# Nanobody substitutions against a bacterial coiled coil domain-containing protein

Target, a bacterial coiled coil domain-containing protein: MNDKELYRQKKQSQLDDIEARIEKLKEEALQSTANTKSKLYEQIETAQLTLKEAKAKLESFEKANKDEIESHKKDIDETFMAINSRLAMS

Starting nanobody, numbered sequentially rather than by an antibody scheme: QVQLQESGGGLVQPGGSLTLSCAASGYTFSDLVVGWFRQAPGKENEGVAAISGSGGVTTYADSVKGRFTISRDNAKDTVYLRMNSLKPEDTAIYYCASYDEEDDRNFRFNYWGQGTQVTVSS

The predicted pose of the binder on its target:
Amino acid sequence: MNDKELYRQKKQSQLDDIEARIEKLKEEALQSTANTKSKLYEQIETAQLTLKEAKAKLESFEKANKDEIESHKKDIDETFMAINSRLAMS
Amino acid sequence: QVQLQESGGGLVQPGGSLTLSCAASGYTFSDLVVGWFRQAPGKENEGVAAISGSGGVTTYADSVKGRFTISRDNAKDTVYLRMNSLKPEDTAIYYCASYDEEDDRNFRFNYWGQGTQVTVSS
């Protein structure tokens, strides 16, 4: 398996985890008071928009030629790091 | 097992500068994505900045772009957050946190420091 495919599989795993985290937030929102529910839905909406962007970037990466791979990786890494930081609930 | 230690917090006037440090041990530091988070009184934690293991990728919250700079020195196992043009709303406990970017089963920020207080007050 080449480096491009290994990177793609790693990012797909990360997308799956992000989706699971968003589903957990939706469950928490259903169990929450009105104020907390509103804040959770806002966080969920933002995460879903960024996730849609991340998916689109990963699709473009699959079609990238050799000269474009590193530029795509940097952009994708940045997007995933941003989502991950937004969803961190210490 | 990663251990993270923040330092550099303190009291500063609006418009001032501080640099926070996050020293890491107990892991291969260049494998860690490190992020800075903050929690202001009565508010939820928010991500402030993050940096990849190589240092080649950085992200910032919109509220700090242009004012804060994250960097790392892998020879010293340390990540820095240089904070310029500080505002009262930057007052918070700042935490560094990390995850192993090579762990494809779980890339959530699993390792957290104890925090350092930053107070911006006139």

All structures and binding outcomes here were predicted by computer, not measured.

## CDR2 and CDR3 along the target helices

Trial 1 made the substitution Val57Thr in CDR2 and was predicted to bind worse than the starting design, which remained the incumbent. Valine had packed against target Lys74, Asp77, Glu78 and Met81, while threonine reached only Glu78 and Met81. The side chains are similar in shape, so exchanging a methyl for a hydroxyl probably weakened nonpolar packing.

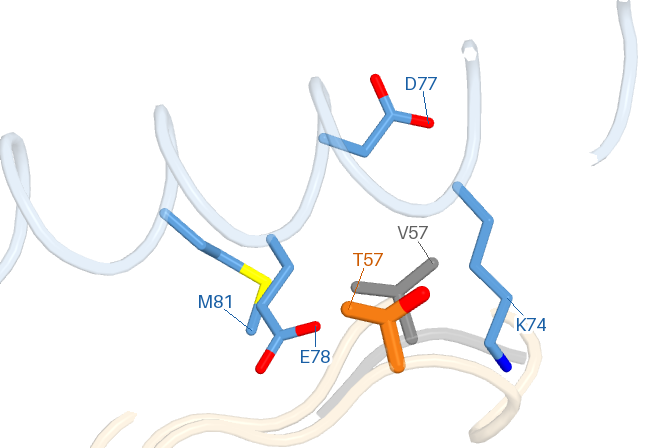
Val57Thr beside target Lys74, Asp77, Glu78 and Met81, with the old side chain gray, the new one orange and target residues blue. Here and below, any dashes link polar atoms that lie close in one sampled model; the text follows the consensus of the predictions, so the two can differ.

In trial 2, Tyr99Asn in CDR3 gave far worse predicted binding. The tyrosine had only grazed target Met81 and Asn84, yet with asparagine the complex could not be modelled with confidence. Such light contacts did not explain the loss; the ring may have supported the loop's shape.

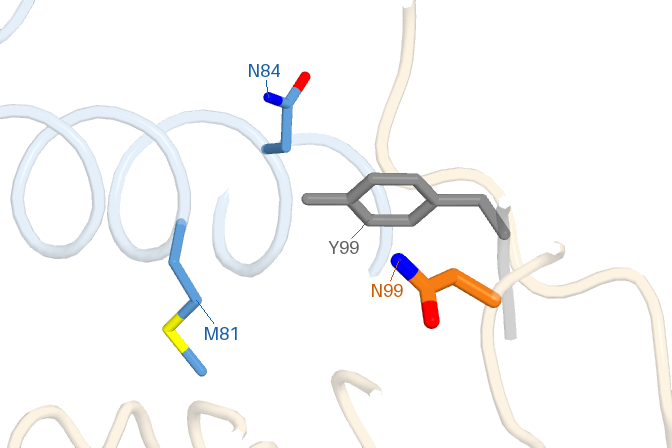
Tyr99Asn with target Met81 and Asn84.

Trial 3, Val57Ile + Arg108Ala, was predicted to bind about as well as the incumbent and was not kept. Isoleucine preserved valine's contacts. In CDR3, Arg108 had formed a salt bridge with target Asp17 while lying against the like-charged Arg21; alanine merely brushed target Arg21 and Asn84. Nearby, binder Phe107 gained a backbone hydrogen bond to Arg21, and binder Glu101 moved its own from target Lys10 to Gln14. Gains and losses may have cancelled.

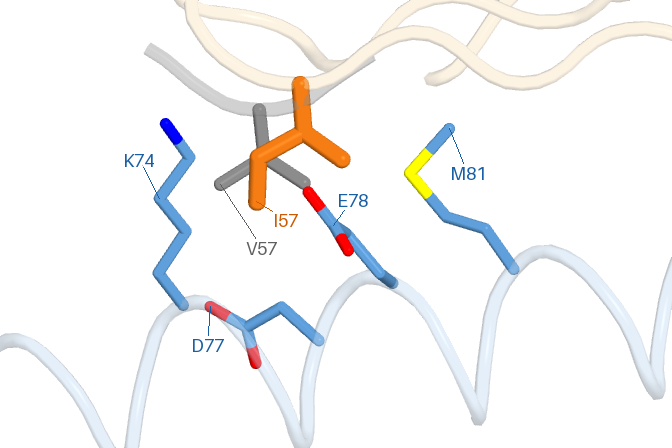
Val57Ile with target Lys74, Asp77, Glu78 and Met81.

Predicted binding was worse for Phe107Leu in trial 4. Leucine kept this CDR3 position's packing on target Gln14, Ile18 and Asn84 and its backbone hydrogen bond to Asn84, but no longer reached Asp17. Binder Thr59 also lost target Glu78 and Ala82, and binder Glu101 lost its bond to Lys10. The broader aromatic ring seemed to seat the nanobody more fully.

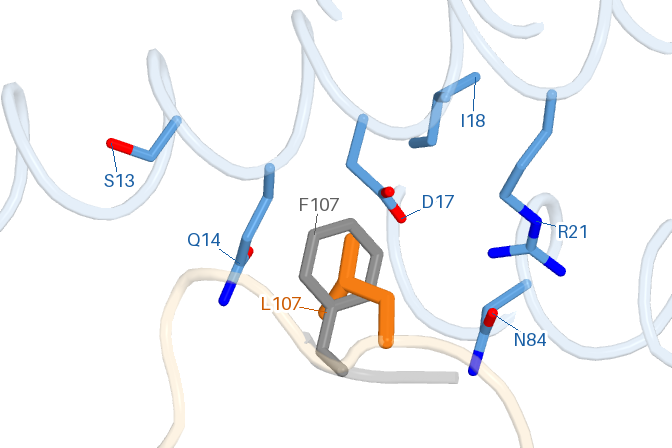
Phe107Leu among target Ser13, Gln14, Asp17, Ile18, Arg21 and Asn84.

Trial 5 combined Ala50Ser + Tyr99His and was predicted to bind far worse. Ala50 in CDR2 had made only marginal contact with target Met81 and Ser85, and the variant had no reliable placement on the target. Replacing Tyr99 had already been costly by itself, but the blame could not be divided here.

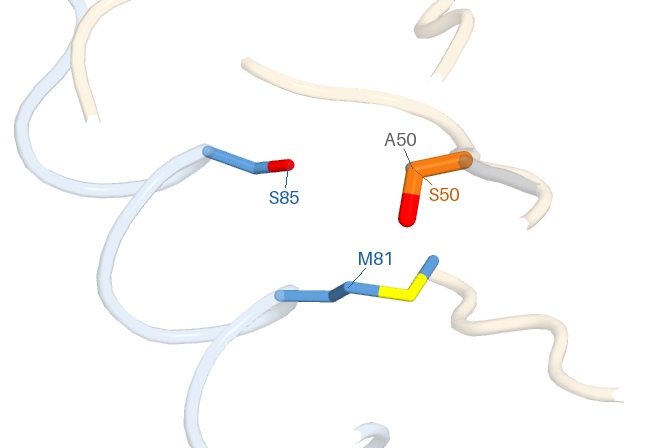
Ala50Ser near target Met81 and Ser85, with the variant laid onto the earlier design's pose.

Ile51Pro, in trial 6, was also predicted to bind far worse. This CDR2 isoleucine had scarcely met target Met81, and with proline no dependable binding arrangement emerged. Proline restricts the backbone and lacks an amide hydrogen, so it may have distorted the strand leading into the loop.

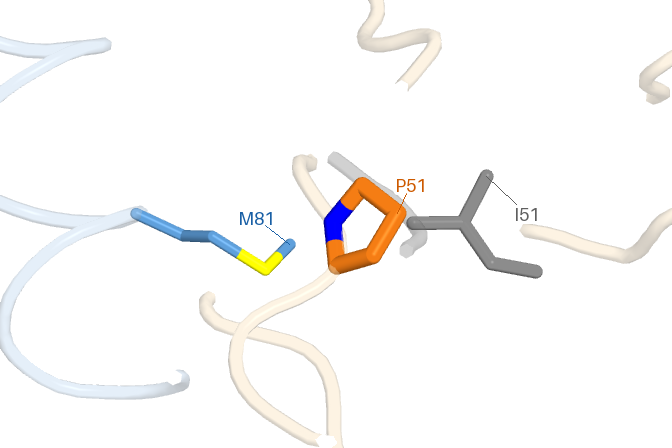
Ile51Pro near target Met81, with the variant superimposed on the earlier design's pose.

With Thr59Ser + Phe107Trp, trial 7 left predicted binding essentially unchanged, and the starting design stayed the incumbent. Tryptophan retained phenylalanine's contacts, reached target Phe80 and added a hydrogen bond to Asp17. In CDR2, serine only skimmed target Glu78, Met81 and Ala82, where threonine had packed. The larger ring may have offset the missing methyl, though neither substitution was tested alone.

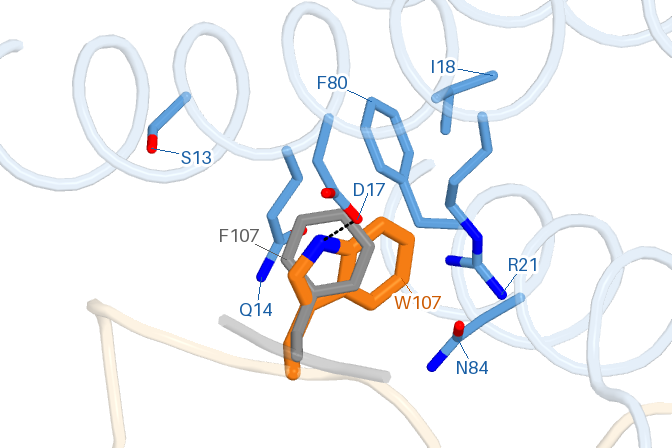
Phe107Trp among target Ser13, Gln14, Asp17, Ile18, Arg21, Phe80 and Asn84.

## The acidic stretch of CDR3 and other loop positions

Trial 8, Ser52Asn + Glu101Asp, was predicted to bind better and became the incumbent. In CDR2, asparagine packed on target Met81, which serine had hardly reached. Asp101 kept the backbone hydrogen bond to target Lys10 and added a salt bridge with it, suggesting that the shorter acid placed its charge more usefully. Either substitution, or both, could have produced the gain.

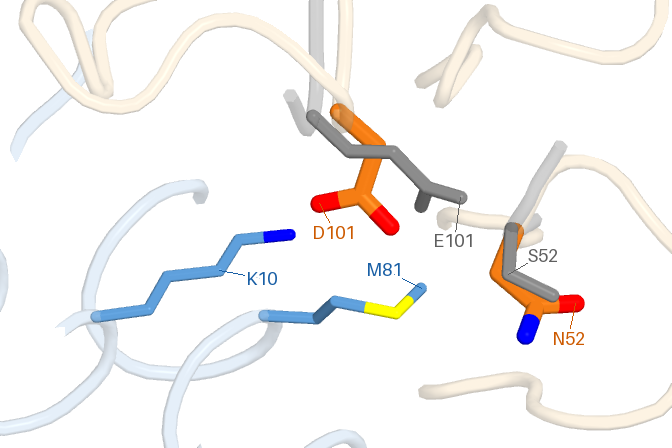
Glu101Asp and Ser52Asn with target Lys10 and Met81.

In trial 9, Glu102Asp made no appreciable difference to predicted binding and was set aside. Neither acid held a steady contact with the target, consistent with a position that had little role in this pose.

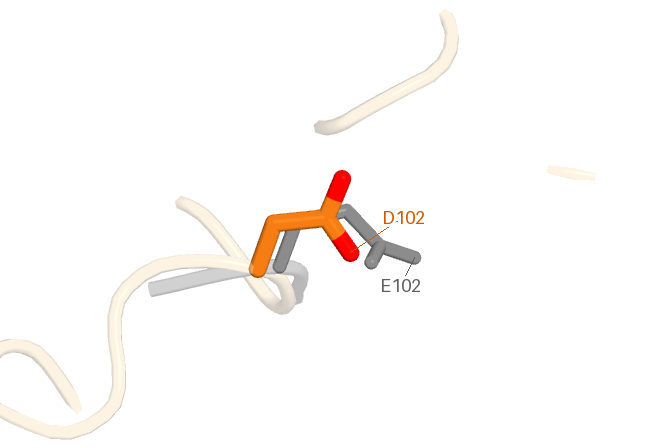
Glu102Asp, with no target residue close enough to be drawn.

Asp101Tyr made predicted binding far worse in trial 10. The salt bridge and backbone hydrogen bond to target Lys10 disappeared, and tyrosine instead packed on and hydrogen-bonded to target Asp77. A bulky neutral ring was apparently a poor replacement for an acid beside the lysine.

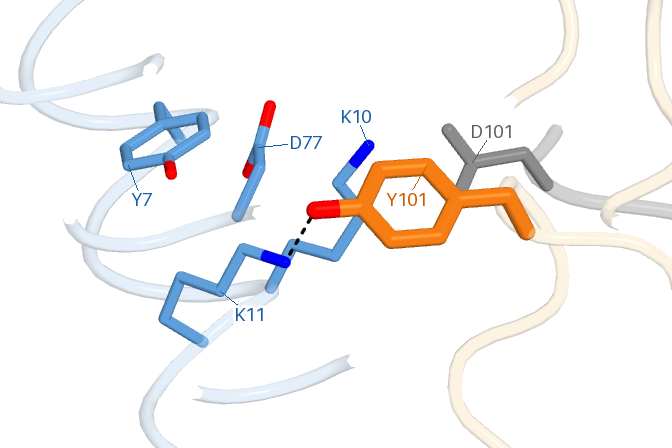
Asp101Tyr with target Tyr7, Lys10, Lys11 and Asp77.

Trial 11 introduced Arg108Pro, which was predicted to bind better and was carried forward. Proline packed on target Asn84, giving up arginine's salt bridge to Asp17 along with its like-charge approach to Arg21. Contacts shifted across CDR3: binder Tyr99 gained a hydrogen bond to Asn84, Asp101 gained one to Gln14, and Glu102 formed a salt bridge with Lys10. Asp101 lost its backbone bond to Lys10, and Phe107 left target Gln14 and Ile18. Alanine had also removed the arginine, without a net gain in its paired trial, so proline's backbone restraint may have mattered beyond relieving repulsion.

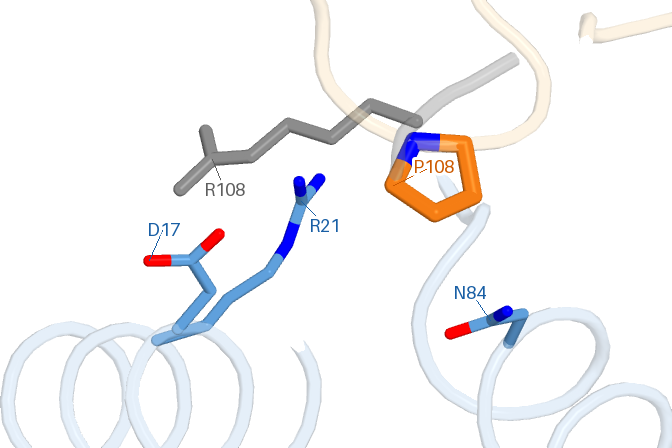
Arg108Pro with target Asp17, Arg21 and Asn84.

For Asp103Thr in trial 12, the prediction was far worse binding. Neither residue contacted the target steadily. Binder Tyr99 gained packing on target Asn84, and binder Arg105 gained a hydrogen bond to Ser13 and packing on Asp17, so the contacts did not account for the decline. The aspartate may have helped organize the loop.

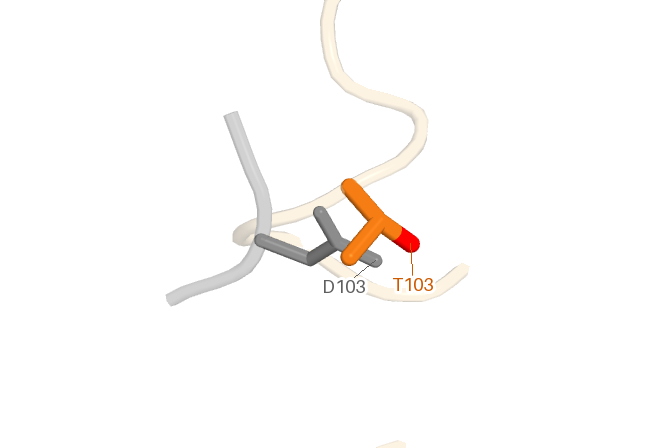
Asp103Thr, with no target residue near enough to show.

Trial 13 repeated Glu102Asp, now alongside Pro108; it was predicted to bind better and became the incumbent. Aspartate kept the salt bridge to target Lys10 without glutamate's packing against it, while binder Tyr99 gained packing on Asn84. In trial 9 this position had been out of steady contact. Side-chain length seemed to matter only once Arg108Pro had brought it to the lysine.

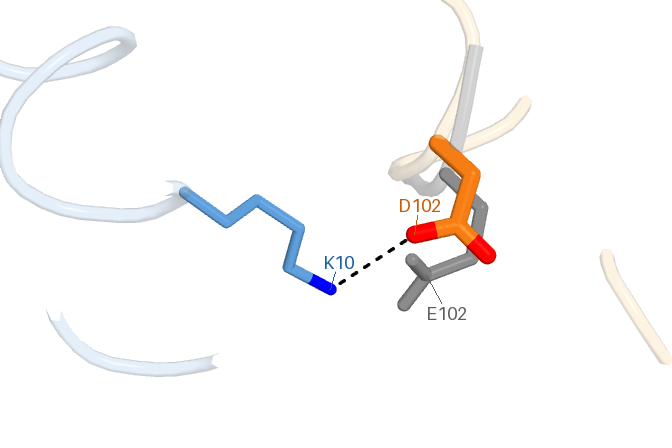
Glu102Asp beside target Lys10.

## The helical face from target Lys74 to Ala88

In trial 14, Val57Lys was predicted to bind far worse. Valine's packing on target Lys74, Asp77, Glu78 and Met81 gave way to an uncertain pose, even though the acids offered lysine possible partners. Together with the threonine and isoleucine variants, this suggested a site suited to a branched nonpolar side chain.

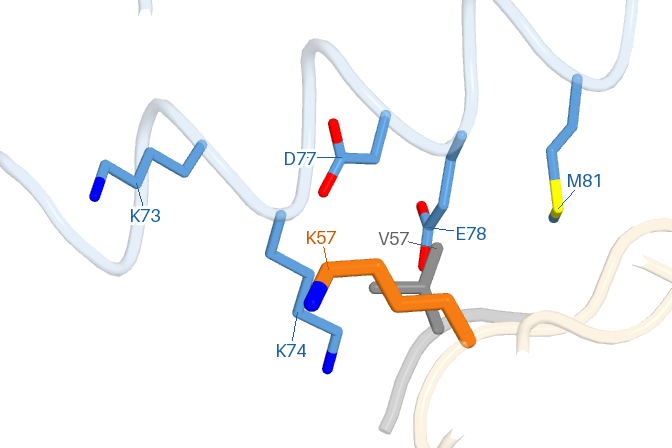
Val57Lys with target Lys73, Lys74, Asp77, Glu78 and Met81.

Far worse predicted binding also followed Phe109Arg in trial 15. The CDR3 phenylalanine had lain against target Asn84, Ser85 and Ala88, and the arginine variant could not be positioned confidently. This uncharged patch probably suited a flat ring and offered little compensation for burying a charge.

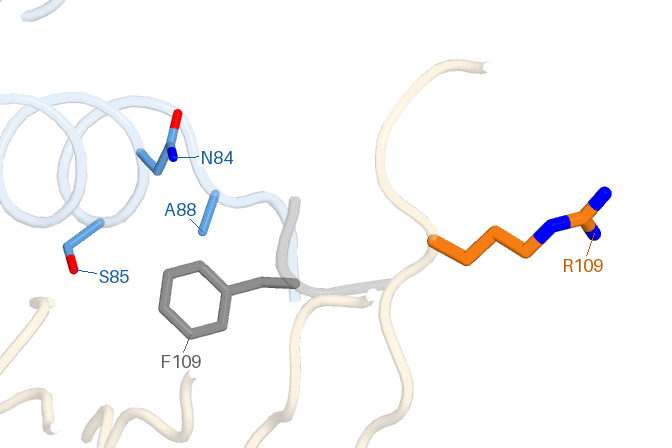
Phe109Arg near target Asn84, Ser85 and Ala88, with the variant laid onto the earlier design's pose.

Trial 16, Pro108Asp, was predicted to bind far worse and was dropped. Aspartate packed on target Arg21 and formed a salt bridge with it, but proline's packing on Asn84 was lost. Binder Phe107 left Arg21, returning to target Gln14 and a backbone hydrogen bond with Asn84. The new charge pair apparently could not replace the loop arrangement that proline supported.

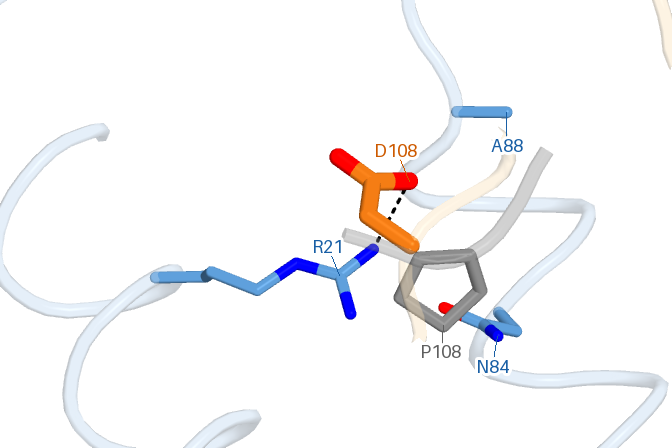
Pro108Asp with target Arg21, Asn84 and Ala88.

## The assembled interface

The best design came from trial 13 and carried Ser52Asn + Glu101Asp + Glu102Asp + Arg108Pro. It was predicted to bind far better than the start, with a confidently modelled interface.

Final nanobody: QVQLQESGGGLVQPGGSLTLSCAASGYTFSDLVVGWFRQAPGKENEGVAAINGSGGVTTYADSVKGRFTISRDNAKDTVYLRMNSLKPEDTAIYYCASYDDDDDRNFPFNYWGQGTQVTVSS

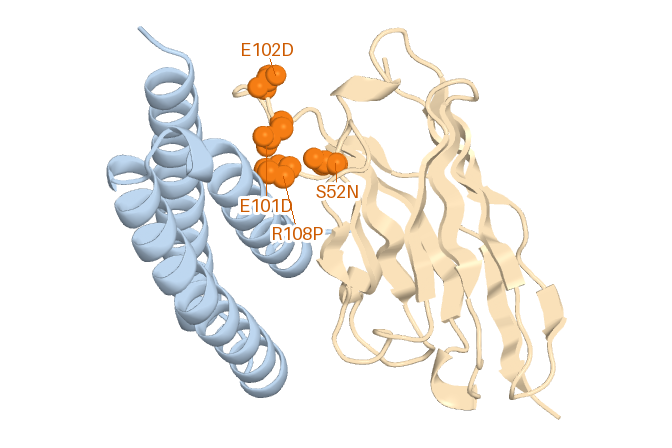
The whole final complex, with the target pale blue, the binder pale orange and side chains that differ from the start as orange spheres.

## What the predictions favored against this target

The predictions favored close packing along the target helix around Met81 and Asn84. Binder Val33, Asn52, Val57 and Thr59 gathered around Met81, with position 57 best served by a branched nonpolar residue. At Asn84, the favored partners were a hydrogen-bonding tyrosine at binder position 99, proline at 108 and phenylalanine at 109. An aromatic residue was preferred at 107, which ended against target Arg21.

Short acids were favored at binder positions 101 and 102, both pairing with target Lys10. Asp101 also reached Lys11 and Gln14, despite lying near the like-charged target Asp77. The framework supplied further contacts that no substitution tested: Phe37, Asn45 and Trp112 met the target's end from Ser85 to Ser90, and Glu44 paired with target Lys39.

The predictions argued against threonine or lysine at binder position 57, leucine at 107, tyrosine at 101, aspartate at 108 and arginine at 109. They also favored preserving Ile51, Tyr99 and Asp103, whose replacement was costly even when they had little or no direct contact with the target.